# Substitutions in a nanobody against the RseP PDZ domain

The target is the PDZ domain of *Escherichia coli* RseP, the regulator of sigma-E protease.

Target sequence: IEPVLENVQPNSAASKAGLQAGDRIVKVDGQPLTQWVTFVMLVRDNPGKSLALEIERQGSPLSLTLIPESKPGNGKAIGFVGIEPKVI

Starting nanobody, numbered sequentially rather than by an antibody scheme: EVQLVESGGGVVQPGRSLRLSCAASGFTFSSYTMHWVRQAPGKGLEWIGNIDPGGSTDYNPSLKSLVTISRDDSTNTLYLQMNSLRAEDTAIYYCARVNDRLTKDDDDDSSWGKGTLVTVSS

The two are predicted to dock like this:
């Protein structure tokens, strides 16, 4: 699955960070990212921590700051941001 | 409870092969797509590939010639075969089950193990 957003929930961490449907996530904290799976792992492991995103929107680069919200998981807090990936 | 335990790591010489294993428990392993992901020292997470319930695989293009993912649903075990290992393959290797959604009301069924260290050194 490509790291392209299909849906951004209103009033979510993703919405507050300025993410929109169609955005492609290119880097997280300066590290290139090409797969949705690795973005999920980063978000889940970093509740409440600032993630520096570099995205591509309609072919143009944009820098955003994303702070995952926290929810209970299996024995520890996990992150979520209110997005779903584009699935083909 | 979902558990994933990676094993098979160690120190190997360049050019050698190594097979990693991932023991799965606490879920219906045969119904889930499983992933291998690695993290080299000081680097971000790098996706290696996945395998679907029907056995179909997909790989990172940069690694495709070096790796093979397989699964044994009778023993709930995921495998990563790595060939022609290089120093840049030194990393912690994780097996993962990943929920694609990052929403508040998702099932929270993503999980990965603590990883197994592979060191490629002459």
């Amino acid at each position: 699955i490509e790291p392209v957003l299909e849906n951004v929930q209103p009033n979510s961490a993703a919405s507050k960070a300025g993410l929109q449907a169609g955005d492609r996530i290119v880097k997280v904290d300066g590290q290139p990212l090409t797969q949705w799976v690795t973005f999920v792992m980063l978000v889940r492991d970093n509740p409440g921590k600032s993630l520096a995103l570099e995205i591509e929107r309609q072919g143009s680069p944009l820098s955003l700051t994303l702070i995952p919200e926290s929810k209970p998981g299996n024995g520890k807090a996990i992150g979520f941001v209110g997005i779903e990936p584009k699935v083909i | 409870e979902v558990q994933l335990v990676e094993s098979g790591g160690g120190v190997v010489q360049p050019g050698r092969s190594l097979r990693l294993s991932c023991a799965a428990s606490g879920f219906t392993f045969s119904s889930y797509t499983m992933h291998w992901v690695r993290q080299a020292p000081g680097k971000g997470l790098e996706w290696i590939g996945n395998i679907d319930p029907g056995g179909s695989t997909d790989y990172n293009p940069s690694l495709k010639s070096l790796v093979t993912i397989s699964r044994d649903d009778s023993t709930n075990t995921l495998y990563l075969q790595m060939n022609s290992l290089r120093a840049e393959d030194t990393a912690i290797y994780y097996c993962a089950r990943v929920n694609d959604r990052l929403t508040k009301d998702d099932d929270d069924d993503s999980s990965w193990g603590k990883g197994t260290l592979v060191t490629v050194s002459s």

All structures and binding effects here are predictions, and experiments might show something different.

## CDR1 and the CDR3 loop

The first variant has glutamine in place of His35, which touches target Val37, and tyrosine in place of Asp108, which touches target Ile78. It is predicted to leave the binder far less able to bind. No reliable complex emerges, so the cause is unclear, and the starting design remains the baseline.

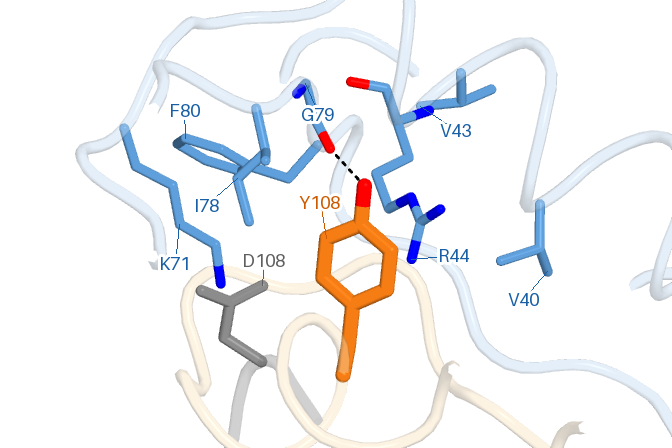
Tyrosine in place of Asp108 near target Arg44, Lys71 and Ile78, with the old side chain gray, the new one orange and target residues blue. The close-ups each come from a single predicted structure, whose polar contacts are dashed; the discussion ignores those that don't recur across predictions.

Lysine replaces Val98, which rests on target Val37 and Val40, and serine replaces Asp100, which meets target Ile1 and Pro85 and shares a backbone hydrogen bond with target Trp36. The pair makes computed binding much weaker. The binder cannot be placed with confidence, perhaps because lysine brings a charge to a nonpolar helix face.

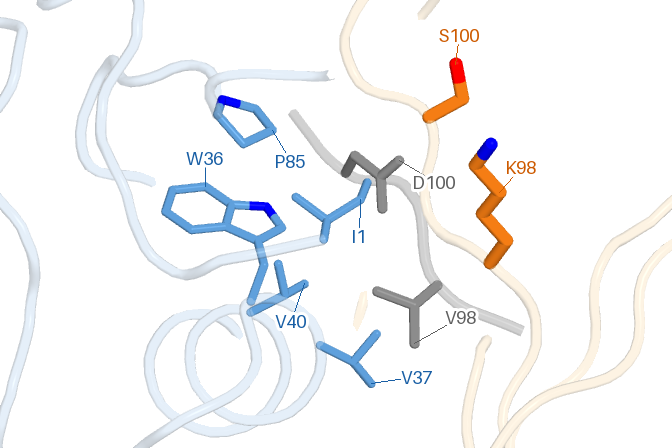
Lysine in place of Val98 and serine in place of Asp100, overlaid on the baseline pose near target Trp36, Val37 and Val40.

With leucine alone in place of Asp100, beside target Ile1 and Pro85, modelled affinity probably stays level with the baseline. Leu100 keeps the old contacts and leans on target Trp36, while binder Leu102 loses touch with that ring, so the changes may cancel.

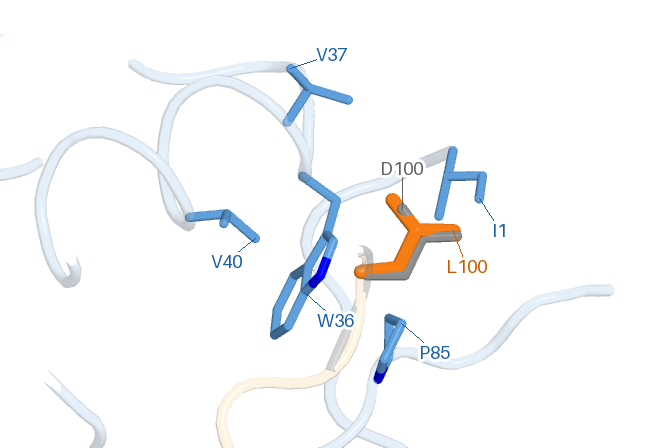
Leucine in place of Asp100, with target Ile1, Trp36 and Pro85.

Isoleucine replaces Val98 on the target valines, and aspartate replaces Leu102, which sits in a pocket of target Trp36, Phe39, Val40, Val43, Arg44, Val81 and Ile83. Predicted affinity stands far below that of the baseline. There is no dependable structure, but burying a carboxylate in this largely hydrophobic pocket would plausibly be costly.

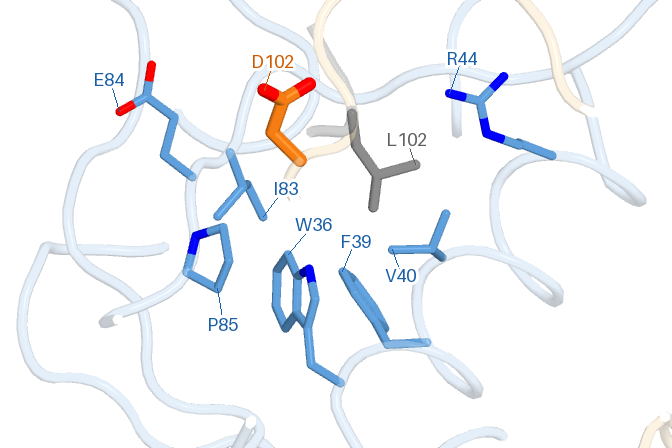
Aspartate in place of Leu102, with target Trp36, Phe39, Val40 and Ile83.

The next variant has tyrosine in place of Asp100, by target Pro85, and tryptophan in place of Thr103, which touches target Gln9 and Gly82. Following these substitutions, modelled binding is essentially unaltered. Tyr100 gains target Trp36 and Val37, and Trp103 gains target Ile83 and Glu84. Losses elsewhere may offset this: binder Leu102 leaves target Trp36, and binder Asp106 gives up its salt bridges to target Arg44 and Lys71.

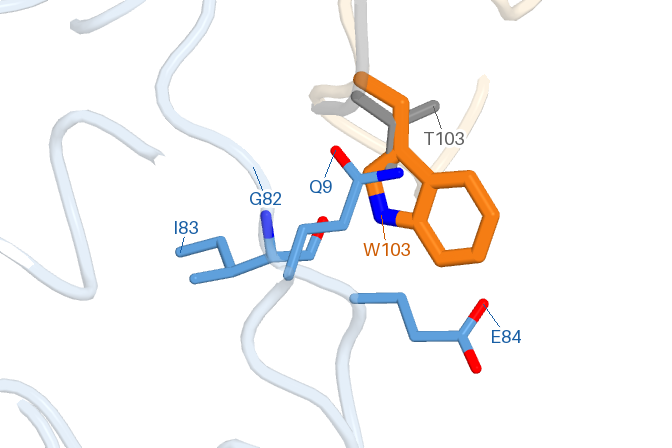
Tryptophan in place of Thr103, with target Gln9, Gly82, Ile83 and Glu84.

Isoleucine in place of Val98, on the target helix, is now paired with glycine in place of Thr103, beside target Gln9 and Gly82. Introduced together, they give a severely compromised predicted affinity. No trustworthy pose results. Isoleucine may crowd the helix, or glycine may loosen the loop.

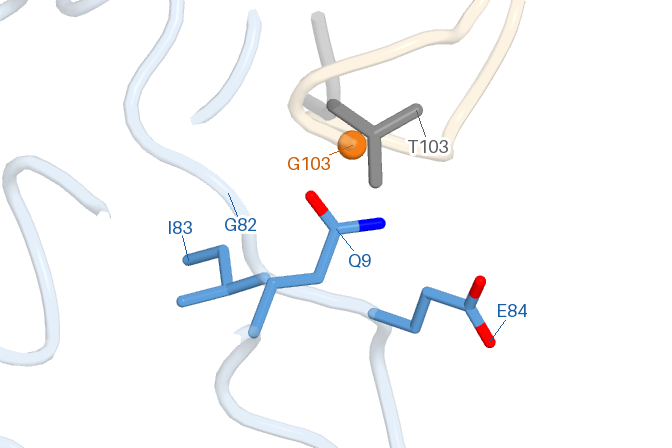
Glycine in place of Thr103, with target Gln9 and Gly82.

Phenylalanine replaces both Asp100, near target Ile1 and Pro85, and Lys104, which lies against target Phe80 and shares a backbone hydrogen bond with target Lys71. This variant is expected to be less able to bind. Phe100 adds packing with target Trp36, and Phe104 with target Lys71, so the contacts do not explain the decline.

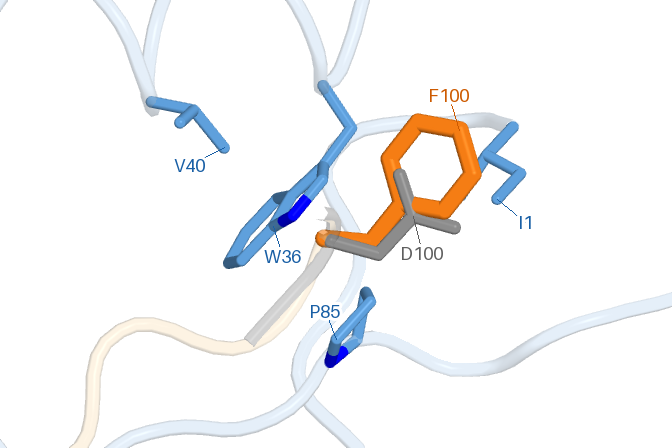
Phenylalanine in place of Asp100, with target Ile1, Trp36 and Pro85.

Serine alone in place of Val98, against target Val37 and Val40, makes predicted binding much weaker. The complex is too uncertain to inspect, but a small polar group likely covers these valines poorly. Together with the lysine and isoleucine variants, this suggests a site sensitive to both polarity and size.

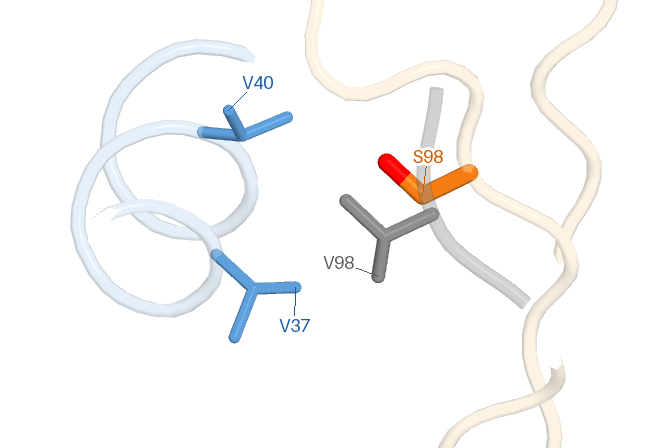
Serine in place of Val98, with target Val37 and Val40.

## CDR3 along the target's strands

Tyrosine replaces Thr103, next to target Gln9 and Gly82, and glutamate replaces Lys104, next to target Lys71 and Phe80. The variant's computed affinity rises above the baseline, and both substitutions are carried forward. Tyr103 hydrogen-bonds to target Asn7 and Glu84 and extends its packing to target Ile83 and Glu84. Glu104 keeps the lysine's contacts, although binder Asp106 loses its salt bridges. The hydroxyl-bearing ring and a negative charge near target Lys71 could each contribute.

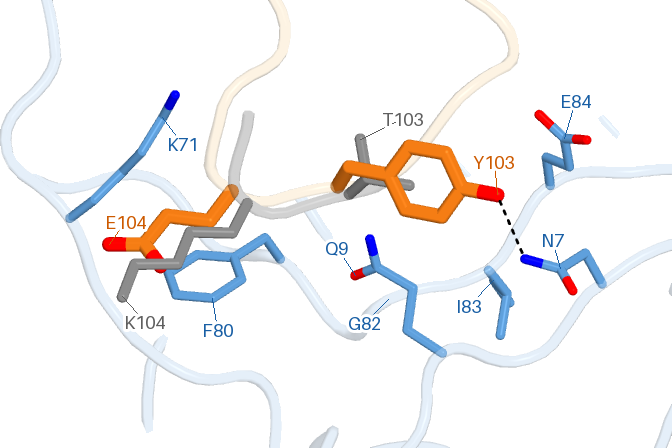
Tyrosine in place of Thr103 and glutamate in place of Lys104, with target Asn7, Lys71, Phe80 and Glu84.

On this new baseline, threonine replaces the pocket residue Leu102, and phenylalanine replaces Glu104, beside target Lys71 and Phe80. Modelled affinity stands below that of the baseline. The binder shifts, leaving Thr102 against target Glu84 and Phe104 against target Gln9. The likely cost is the vacated pocket, along with the lost backbone pairing between binder position 102 and target Val81, Gly82 and Ile83.

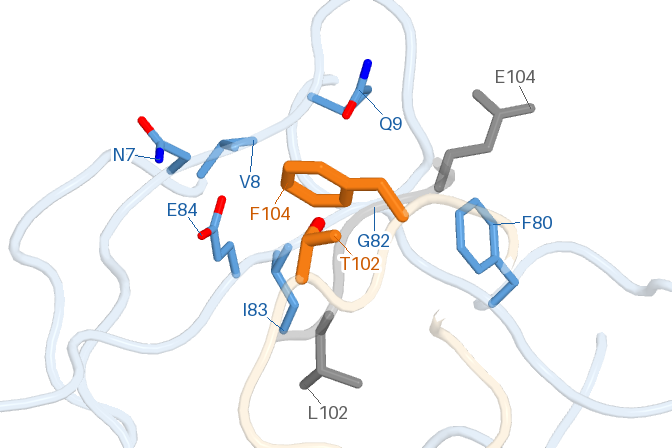
Threonine in place of Leu102 and phenylalanine in place of Glu104 near target Gln9 and Glu84, with the old binder overlaid on the new pose.

Valine in place of Leu102, in the pocket, comes with tyrosine in place of Asp108, on target Ile78. Following this change, predicted binding is sharply reduced. Val102 retains only target Ile83, Tyr108 grazes target Pro72 and Asn74, and binder Asp100 and Arg101 also lose contacts. Valine, though hydrophobic, may be too short for the pocket.

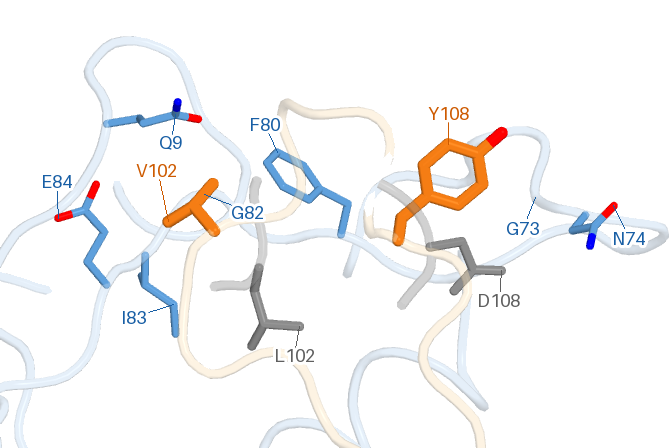
Valine in place of Leu102 and tyrosine in place of Asp108, with target Asn74 and Ile83.

Aspartate replaces Arg101, which contacts target Glu84 and shares a backbone hydrogen bond with target Arg44, while phenylalanine replaces Leu102 in the pocket. Together they give a heavily compromised computed affinity. Asp101 only brushes target Pro85, and Phe102 touches target Trp36 and Ile83 without the backbone pairing. Repulsion from target Glu84 and an ill-fitting ring are both plausible causes.

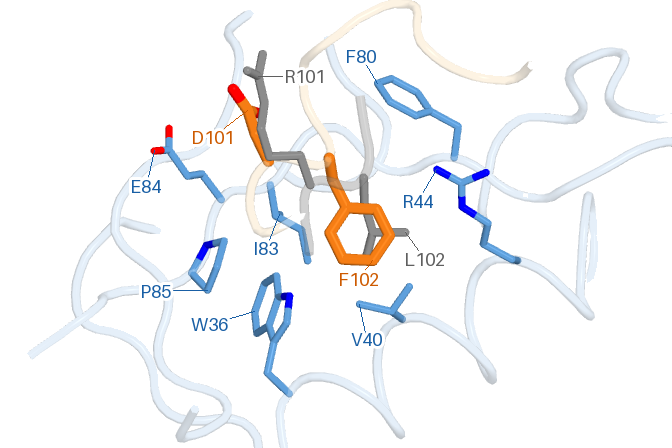
Aspartate in place of Arg101 and phenylalanine in place of Leu102, with target Trp36, Ile83, Glu84 and Pro85.

## Positions flanking the pocket, and CDR2

Phenylalanine replaces Asp100, which now touches target Ile1, Trp36 and Pro85, and threonine replaces Ser110, which skims target Val40. The variant is predicted to be better able to bind and becomes the baseline. Phe100 keeps the same partners, and Thr110 lightly touches target Val40 and Arg44. A nonpolar residue may suit the patch around target Pro85, but earlier variants with hydrophobic residues at binder position 100 show no gain, so Thr110 or the altered loop may matter too.

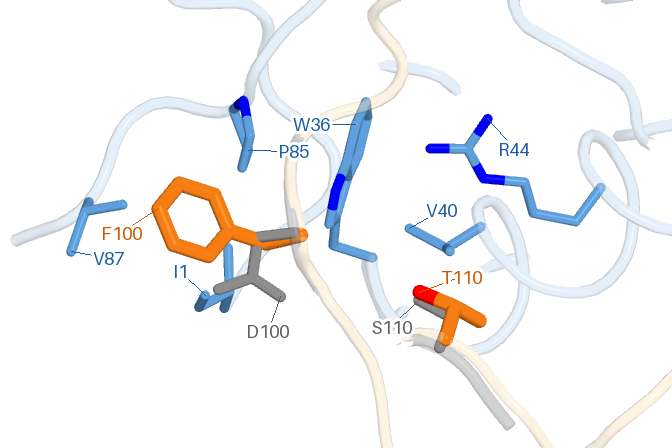
Phenylalanine in place of Asp100 and threonine in place of Ser110, with target Trp36, Val40, Arg44 and Pro85.

Proline in place of Phe100, against target Ile1, Trp36 and Pro85, makes modelled binding stronger and is carried forward. Pro100 no longer packs against target Trp36 but keeps the backbone hydrogen bond and the other contacts, while binder Leu45 loses target Leu42. With no contact gained, the benefit may come from proline holding the loop in its bound shape.

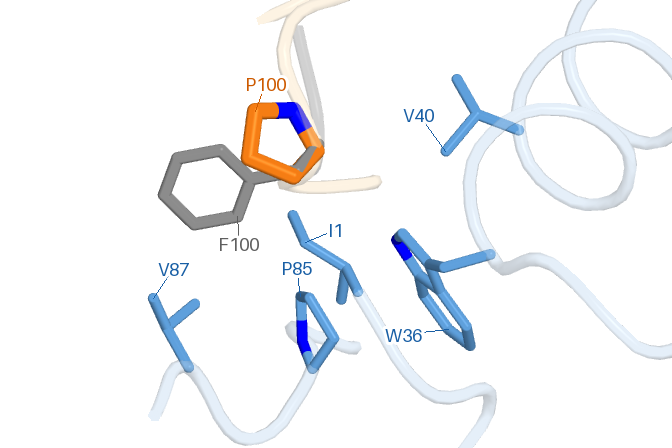
Proline in place of Phe100, with target Ile1, Trp36 and Pro85.

Valine replaces Asn99 and tryptophan replaces Asp105, which have only glancing contact with target Val40 and Lys71, respectively. This variant's predicted affinity sinks far below the baseline. Val99 stays peripheral, Trp105 reaches target Gln9, and binder Tyr103 loses a backbone hydrogen bond with target Arg44. These modest changes hardly explain so large a drop, which may reflect loop geometry.

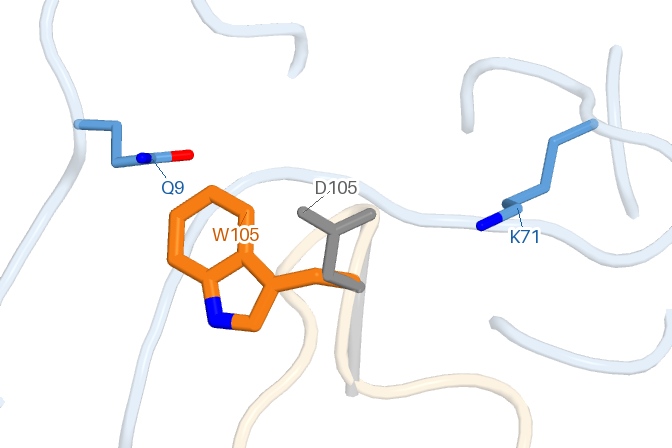
Tryptophan in place of Asp105, with target Gln9 and Lys71.

Leucine replaces both Pro100, on target Ile1 and Pro85, and Arg101, by target Arg44 and Glu84. Computed affinity stands far below that of the baseline. The contacts persist, and Leu100 even adds packing with target Trp36. The loss may instead come from removing proline's rigidity or the positive charge near target Glu84.

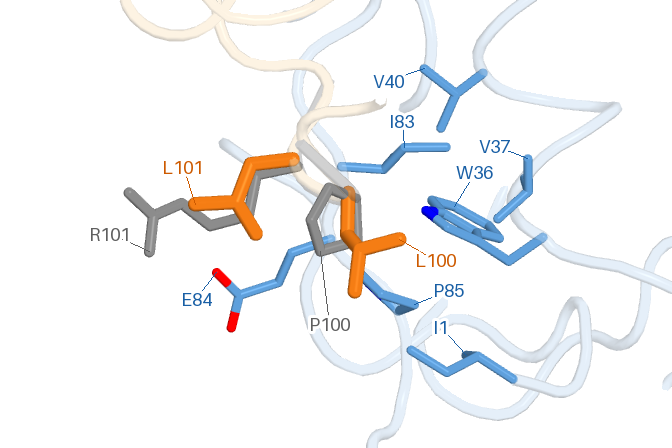
Leucines in place of Pro100 and Arg101, with target Ile1, Trp36, Glu84 and Pro85.

Asparagine replaces Asp58, a CDR2 residue with no consistent target partner, and lysine replaces Glu104, against target Lys71 and Phe80. Following these substitutions, predicted binding is greatly reduced. Lys104 keeps its backbone hydrogen bond with target Lys71 but stops packing against it. Binder Asp106 and Asp108 gain polar contacts, whereas binder Arg101 and Tyr103 lose their bonds to target Arg44, and binder Leu102 loses target Trp36. Repulsion between the lysines may shift the loop, although an effect of Asn58 cannot be excluded.

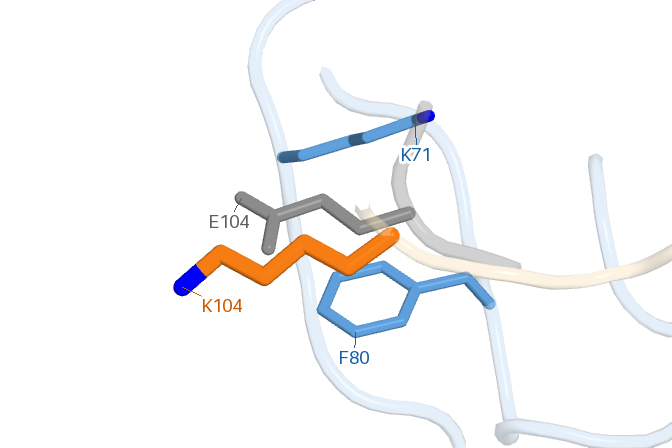
Lysine in place of Glu104, with target Lys71 and Phe80.

## The interface as a whole

The best design carries Pro100, Tyr103, Glu104 and Thr110, and is predicted to bind far better than the starting nanobody, through a confidently modelled interface.

Final sequence: EVQLVESGGGVVQPGRSLRLSCAASGFTFSSYTMHWVRQAPGKGLEWIGNIDPGGSTDYNPSLKSLVTISRDDSTNTLYLQMNSLRAEDTAIYYCARVNPRLYEDDDDDTSWGKGTLVTVSS

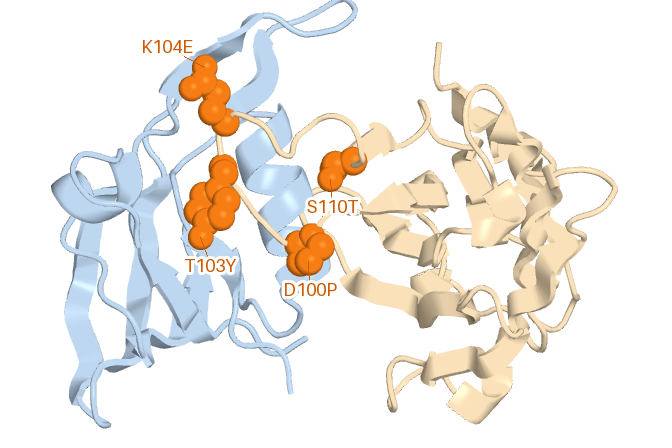
The final complex, with the target pale blue, the binder pale orange and side chains that differ from the start as orange spheres.

The predictions favor a binder anchored by CDR3, with leucine at 102 filling the hydrophobic pocket and pairing with the target backbone, and valine at 98 covering target Val37 and Val40. Binder framework residues Val37, Leu45, Trp47 and Trp112 also lie along the target helix, but are untested.

Around this core, the predictions favor proline at binder position 100 and, on evidence from paired substitutions, arginine at 101 near target Glu84, tyrosine at 103 reaching target Asn7 and Glu84, and glutamate at 104 beside target Lys71. The separate contribution of Thr110 is unknown. They disfavor polar or differently sized residues at 98 and 102, and bulky residues at 104, 105 and 108 appear only in variants predicted to bind more weakly. Close fit, complementary charge and loop shape seem to matter more to this target than added contacts.